Researcher: The target is the Thermobacillus flagellar assembly factor FliW: MKMETTRFGELEIGGEDIYTFPDGIPGFEQDKRFALVGLEGLDGIACLQCVDRGELSFIVVNPFVFFPDYEFQLPDADAGRLEAEDPGDLSVWAIVTIKDRLETATANLVAPVVLNLRKKLGKQVILVASRLGTRHALFPATKGV

The starting minibinder, our first baseline, is: RIVRLRLDSPSGRRFLAFLLEMLAGAGFTRREGLEYLEEVAREARSAMESSIENGEIVFRRAR

Predicted starting complex, target first:
């Protein structure tokens, strides 16, 4: 299908590119269909685009690239909701927030987005026991060092 | 599984421009930003591993 989006302009999305988020995303519980959009050859940063609302998207990053000590256990309830069978079918992303200017980009590590690539399901998982926060800086304060 | 935008497409150019602007806000030149994105992409291809530990799925940085 073709759709108009704020971030990309016209975007072509196939049915096989769509992930169903049965619970939506917190704050956007009614938005249940998302596609993961990236640049060819530039893995590790992507956009989670709502396929029903062209203005709704989230910048996402591979948190293990940016935060090498990042680690978590997928709670059993969330694994069940994602219909997780083989851990190798799962992909993990962190939502990026840009508050003022781009120098303040942060990643939400306490609430990763987990995708089941086989079942085409997604969920933002809340790590209630984690000591991590919602705003971890993505880029060094002093570039070039 | 992922919508892959060509770098020379209108949508690809818009997204790349956004990413480079984000990096410019962090102090990167255009060239430095492009090099950084390429390094991120290289690391991302093998950055995560998953395992089953005590009956639970665990994610961490691949060694």
């Amino acid at each position: 299908m073709k759709m108009e989006t704020t971030r990309f302009g016209e975007l072509e999305i196939g049915g096989e590119d769509i992930y169903t988020f049965p619970d939506g995303i917190p704050g956007f519980e009614q938005d249940k269909r998302f596609a993961l959009v990236g640049l060819e050859g530039l893995d590790g940063i992507a956009c989670l685009q709502c396929v029903d609302r062209g203005e709704l998207s989230f910048i996402v990053v591979n948190p293990f690239v940016f935060f090498p000590d990042y680690e978590f256990q997928l709670p059993d309830a969330d694994a069940g909701r994602l219909e997780a069978e083989d851990p190798g079918d799962l992909s993990v992303w962190a939502i990026v927030t840009i508050k003022d200017r781009l120098e303040t980009a942060t990643a939400n590590l306490v609430a990763p987005v987990v995708l089941n690539l086989r079942k085409k399901l997604g969920k933002q998982v809340i790590l209630v026991a984690s000591r991590l926060g919602t705003r971890h800086a993505l880029f060094p304060a002093t570039k070039g060092v | 599984r992922i919508v892959r935008l060509r770098l020379d497409s209108p949508s690809g150019r818009r997204f790349l421009a956004f990413l480079l602007e984000m990096l410019a806000g962090a102090g990167f030149t255009r060239r430095e930003g492009l090099e950084y994105l390429e390094e991120v992409a290289r690391e991302a291809r093998s950055a995560m591993e998953s395992s089953i530990e005590n009956g639970e799925i665990v994610f961490r940085r691949a060694r």

Where does it sit?

Modeller: Binder strand 1 pairs with the target backbone around L36 to E40, and strand 3 with target F72 and L74. The binder's two helices cover target residues including F8, L39, V65 and F139. All structures and outcomes here are computed predictions, not measurements.

Researcher: Binder I52 in strand 2 touches target P87, and F59 in strand 3 nestles among target F64, F72, L74, L90 and V92. Is I52M/F59Y expected to increase affinity?

Modeller: No; a decrease is expected. M52 has no steady contact. Y59 leaves target V92 and hydrogen-bonds to the target P87 backbone, while binder S50 loses its bond there. The hydroxyl may suit this greasy pocket poorly, though either mutation could be responsible.

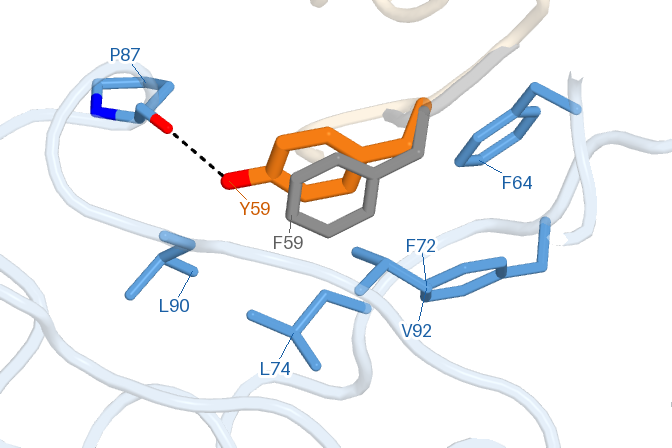
F59Y, with the old side chain gray, the new one orange, and target residues including F64, F72, P87 and V92 blue. The close-ups each come from a single predicted structure, whose polar contacts are dashed; the text counts only contacts that most of the models share.

Researcher: Binder V3 in strand 1 meets target D17 and V37; A41 in helix 2 meets target L42 and D43. Is binding diminished in V3F/A41H?

Modeller: No, it is predicted to be about the same, so the baseline stays. F3 adds target E12, while H41 adds target G41 and a hydrogen bond to the D43 backbone. Both positions seem to have room to spare.

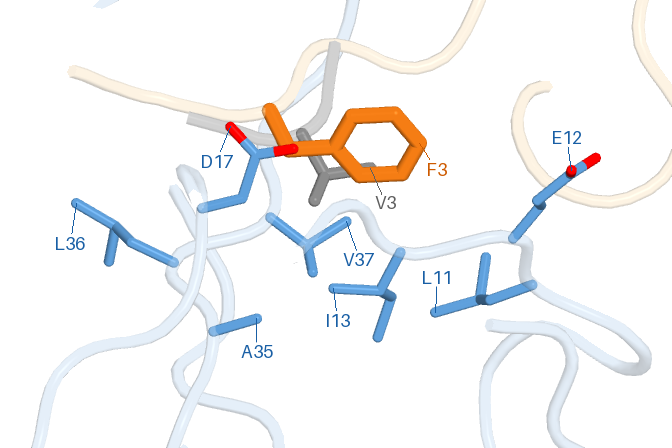
V3F beside target E12, D17 and V37.

Researcher: Binder loop residue G27 grazes target K143, and V58 in strand 3 rests against target Q73. Is G27E/V58F likely to gain or lose affinity?

Modeller: Likely to lose it. Neither residue finds a new partner, and binder S50 loses its hydrogen bond to target P87. The local contacts offer no clear explanation.

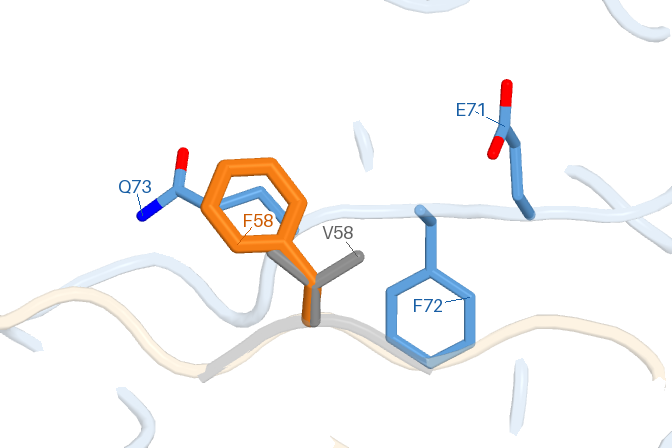
V58F beside target E71, F72 and Q73.

Researcher: Along from V58, binder R60 forms a salt bridge with target E71. What is the expected outcome of V58I/R60N?

Modeller: Likely impaired relative to the baseline. I58 touches target E71 as well as Q73. Neutral N60 still meets E71 but cannot form the bridge, a plausible cause.

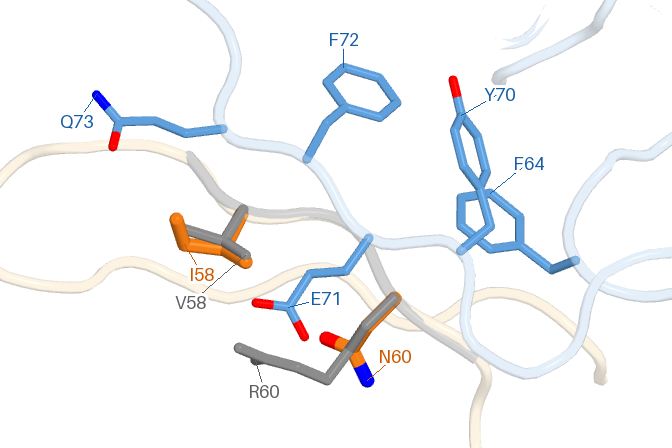
V58I/R60N beside target E71, F72 and Q73.

Researcher: Binder R1 hydrogen-bonds through its backbone to target Y19, and E56 in strand 3 touches target Q73. How's binding affected by R1N/E56R?

Modeller: Positively, in the prediction, and this design becomes the baseline. N1 keeps the backbone bond. R56 hydrogen-bonds to target Q73 and forms a salt bridge with D76. Reversing the charge near that aspartate probably helps, though its effect isn't isolated.

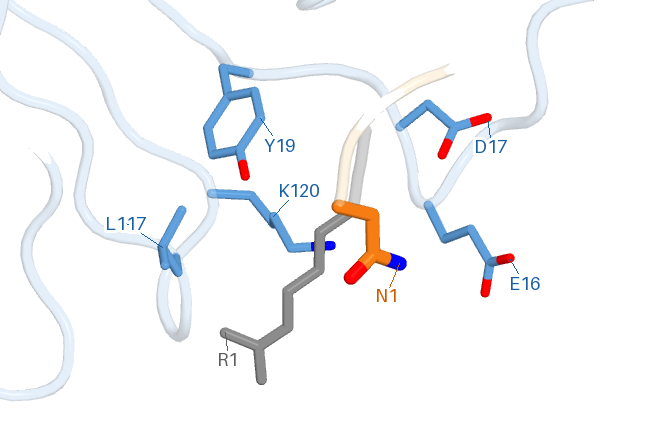
R1N beside target D17, Y19 and K120.

Researcher: In binder helix 1, S11 hydrogen-bonds to the backbone of target F8 and E10, and G12 just brushes target L39. Is S11L/G12I expected to increase affinity?

Modeller: No; a large decrease is expected. L11 touches target F8 and G9 without those bonds, and I12 leans on target L39. Binder R14, L16 and F18 each lose a contact, suggesting that the bulk displaces the helix.

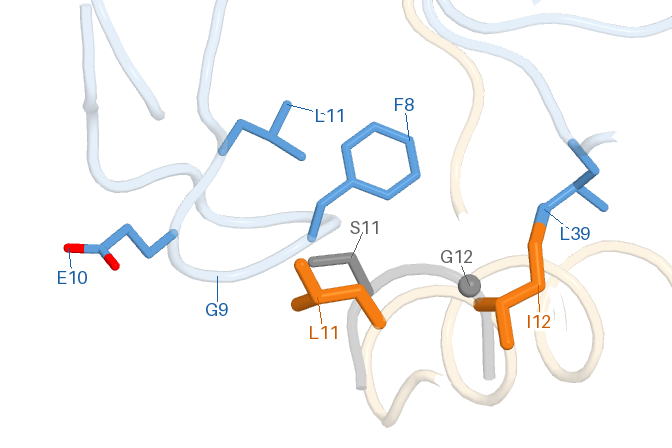
S11L/G12I beside target F8, G9, E10 and L39.

Researcher: Binder F18 in helix 1 lies against target R7, I59 and I98, and A41 against target L42 and D43. Is binding diminished in F18N/A41Q?

Modeller: Yes, it is predicted to weaken, although Q41 hydrogen-bonds to target L42 and D43. N18 retains only target R7, through a hydrogen bond that may not repay the lost hydrophobic contact.

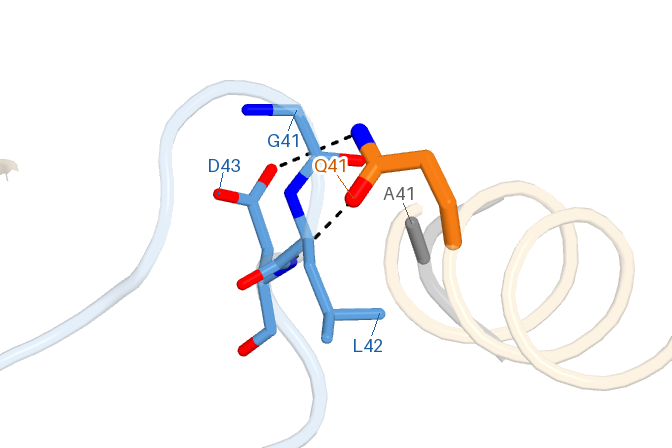
A41Q beside target G41, L42 and D43.

Researcher: Binder L16 in helix 1 touches target L39. R61 in strand 3 contacts target F64 and P68, hydrogen-bonding to the F64 backbone. Is L16G/R61M likely to gain or lose affinity?

Modeller: Likely to lose it. G16 hardly reaches L39, and M61 keeps its neighbours but drops the hydrogen bond. Either loss could matter, and glycine may also loosen the helix.

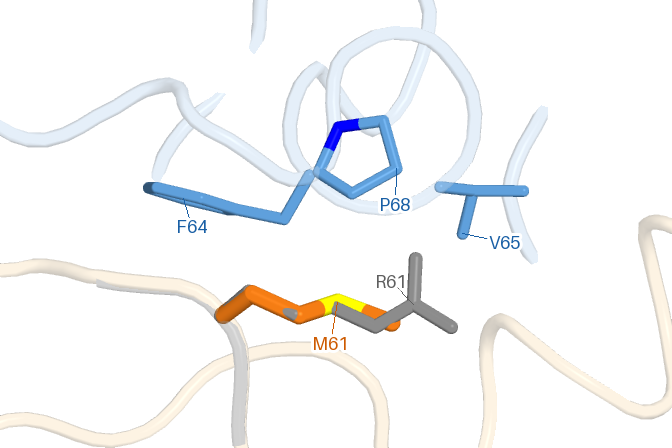
R61M beside target F64, V65 and P68.

Researcher: Binder I2, just before strand 1, touches target L36, V37 and G38, while F18 meets target R7, I59 and I98. What is the expected outcome of I2H/F18E?

Modeller: Likely improved, making this the new baseline. H2 keeps only target L36, and E18 gives up target I59 and I98 but forms a salt bridge with R7. That charge pairing, unavailable to asparagine, may compensate for the missing ring, though H2 could contribute.

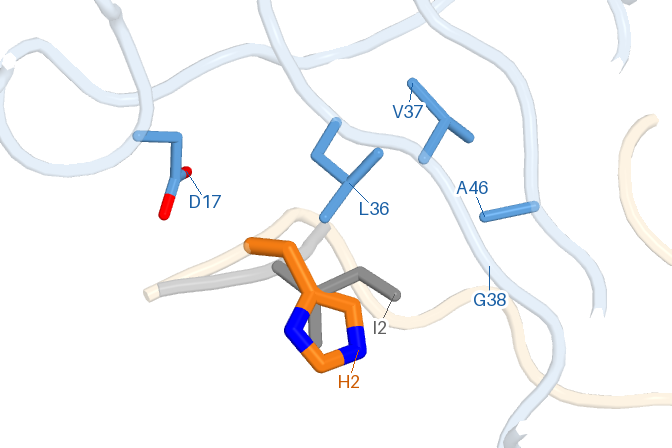
I2H beside target L36, V37 and G38.

Researcher: Binder L5 in strand 1 touches target F8 and V37 and pairs with the G38 and E40 backbone. Binder loop residue A47 meets target F64 and V65. How's binding affected by L5R/A47G?

Modeller: Very negatively, by prediction. R5 forms a salt bridge with target D17 and pairs with L36 and G38 instead, while G47 has no steady contact. A charge in a hydrophobic slot seems to push the strand out of register.

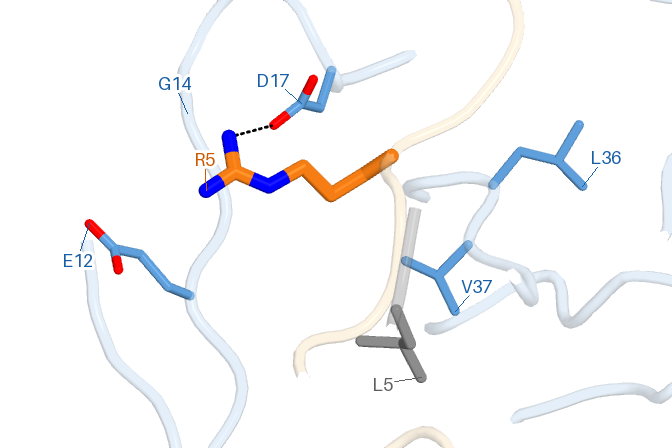
L5R near target D17, L36 and V37, with the old binder laid onto the new pose.

Researcher: Binder H2 touches target L36, and E43 in helix 2 touches target V65. Is H2V/E43V expected to increase affinity?

Modeller: No; little change is expected, and the baseline stays. V2 adds target V37, and V43 keeps V65. Neither position appears very demanding.

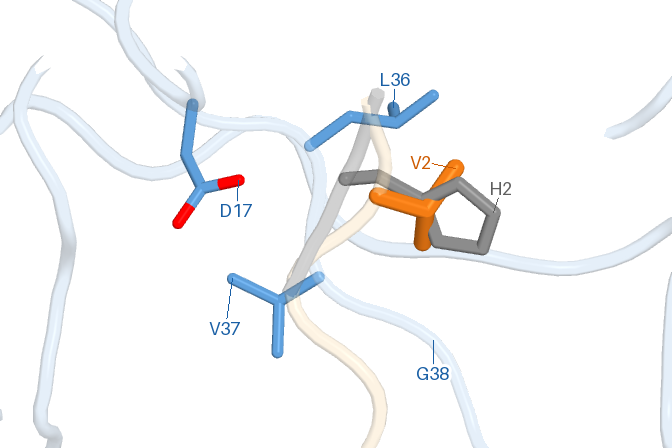
H2V beside target L36, V37 and G38.

Researcher: In binder strand 2, M48 contacts target F64 and V92, and S50 hydrogen-bonds to the target P87 backbone. Is binding diminished in M48F/S50F?

Modeller: Yes, as modelled. F48 loses V92, and F50 touches target P87 and G88 without the bond. Binder A47, I52 and I57 also lose contacts, so the rings may crowd this patch.

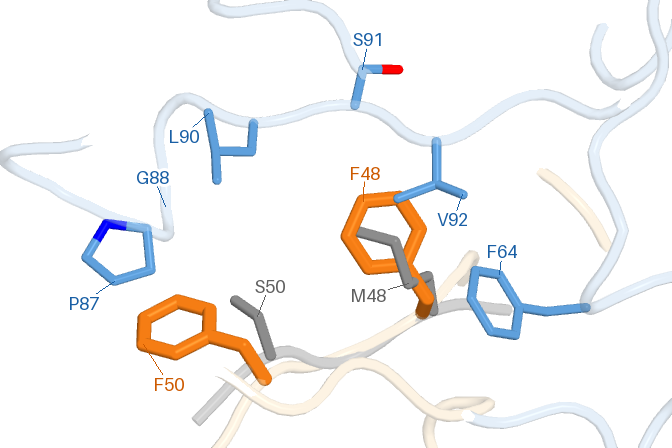
M48F/S50F beside target F64, P87, G88 and V92.

Researcher: Binder S11 bonds to the backbone of target F8 and E10, and F59 fills the pocket by target F72. Is S11R/F59M likely to gain or lose affinity?

Modeller: Likely to lose it. R11 trades its hydrogen bonds for contact with target L11, and M59 no longer reaches target F64 or L74. Both original shapes probably fit better.

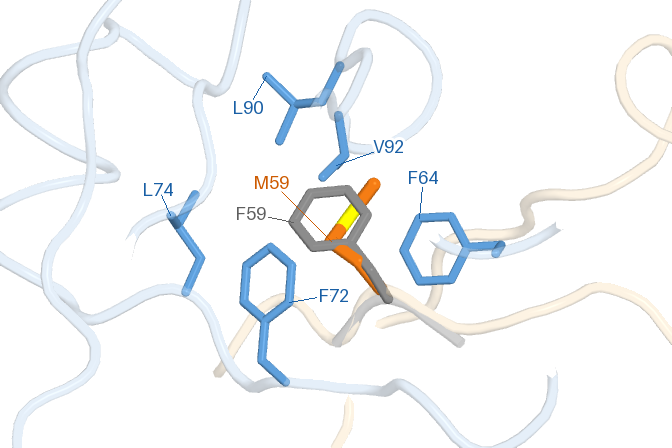
F59M among target F64, F72, L74, L90 and V92.

Researcher: Binder A44 in helix 2 touches target D43, and E53 in strand 2 skims target Q73. What is the expected outcome of A44E/E53S?

Modeller: Likely impaired. S53 has no steady partner, while E44 adds target G44 and a hydrogen bond to N62. Placing a carboxylate beside target D43 may cost more than that bond returns.

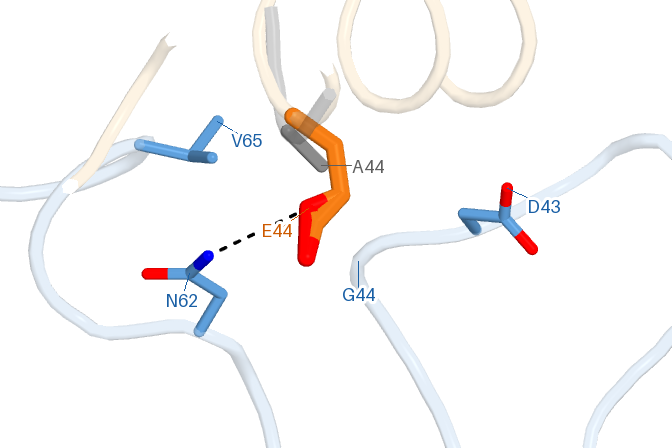
A44E beside target D43, G44 and N62.

Researcher: Binder L23 in helix 1 rests on target F139, and E53 scarcely meets target Q73. How's binding affected by L23F/E53M?

Modeller: Negatively, with a large predicted loss. F23 still touches F139, and M53 reaches target F64. Other contacts appear too, so the contacts leave this drop unexplained.

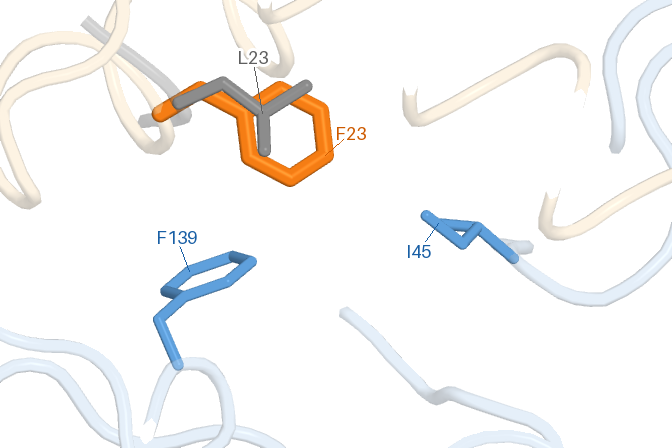
L23F beside target I45 and F139.

Researcher: Binder F15 in helix 1 sits among target R7, F8, L39 and A46, and R60 pairs with target E71. Is F15Y/R60E expected to increase affinity?

Modeller: No; a large decrease is expected. Y15 hydrogen-bonds to the target A46 backbone. E60 loses the salt bridge and pairs with the target L74 backbone, while binder R56 moves to target F64 and P68. Repulsion from E71 may rearrange strand 3, though the new hydroxyl could also hurt.

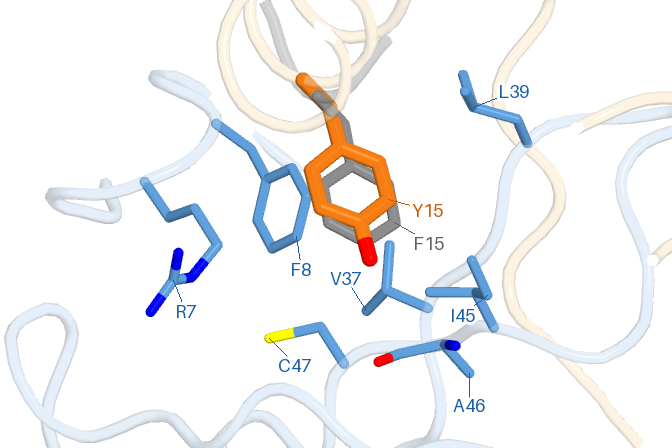
F15Y among target R7, F8, L39 and A46.

Researcher: Which design is best overall?

Modeller: The one carrying R1N/I2H/F18E/E56R, predicted to bind far better than the start: NHVRLRLDSPSGRRFLAELLEMLAGAGFTRREGLEYLEEVAREARSAMESSIENGRIVFRRAR

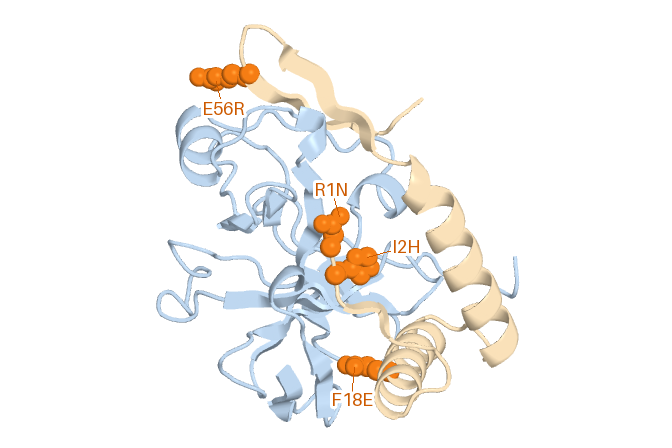
The final complex, with the target pale blue, the binder pale orange and the side chains changed by R1N/I2H/F18E/E56R as orange spheres.

Researcher: What does this target want from a binder?

Modeller: The predictions favor backbone pairing through binder V3 and L5 on one strand and I57 and F59 on another, all with hydrophobic side chains. They favor phenylalanine at binder 15 and 59, leucine at 16 and 23, and small serines at 11 and 50 to hydrogen-bond to the target backbone, as binder R61 also does. Around these, they favor complementary charges: binder E18, R56 and R60 opposite target R7, D76 and E71, respectively.

Binder positions 2, 3 and 43 look tolerant. The predictions argue against a charge at binder 5, added bulk at 11, 12, 48 and 50, and acids at 44 or 60, which face the target's own acids. Because the mutations come in pairs, each single-position preference remains an inference.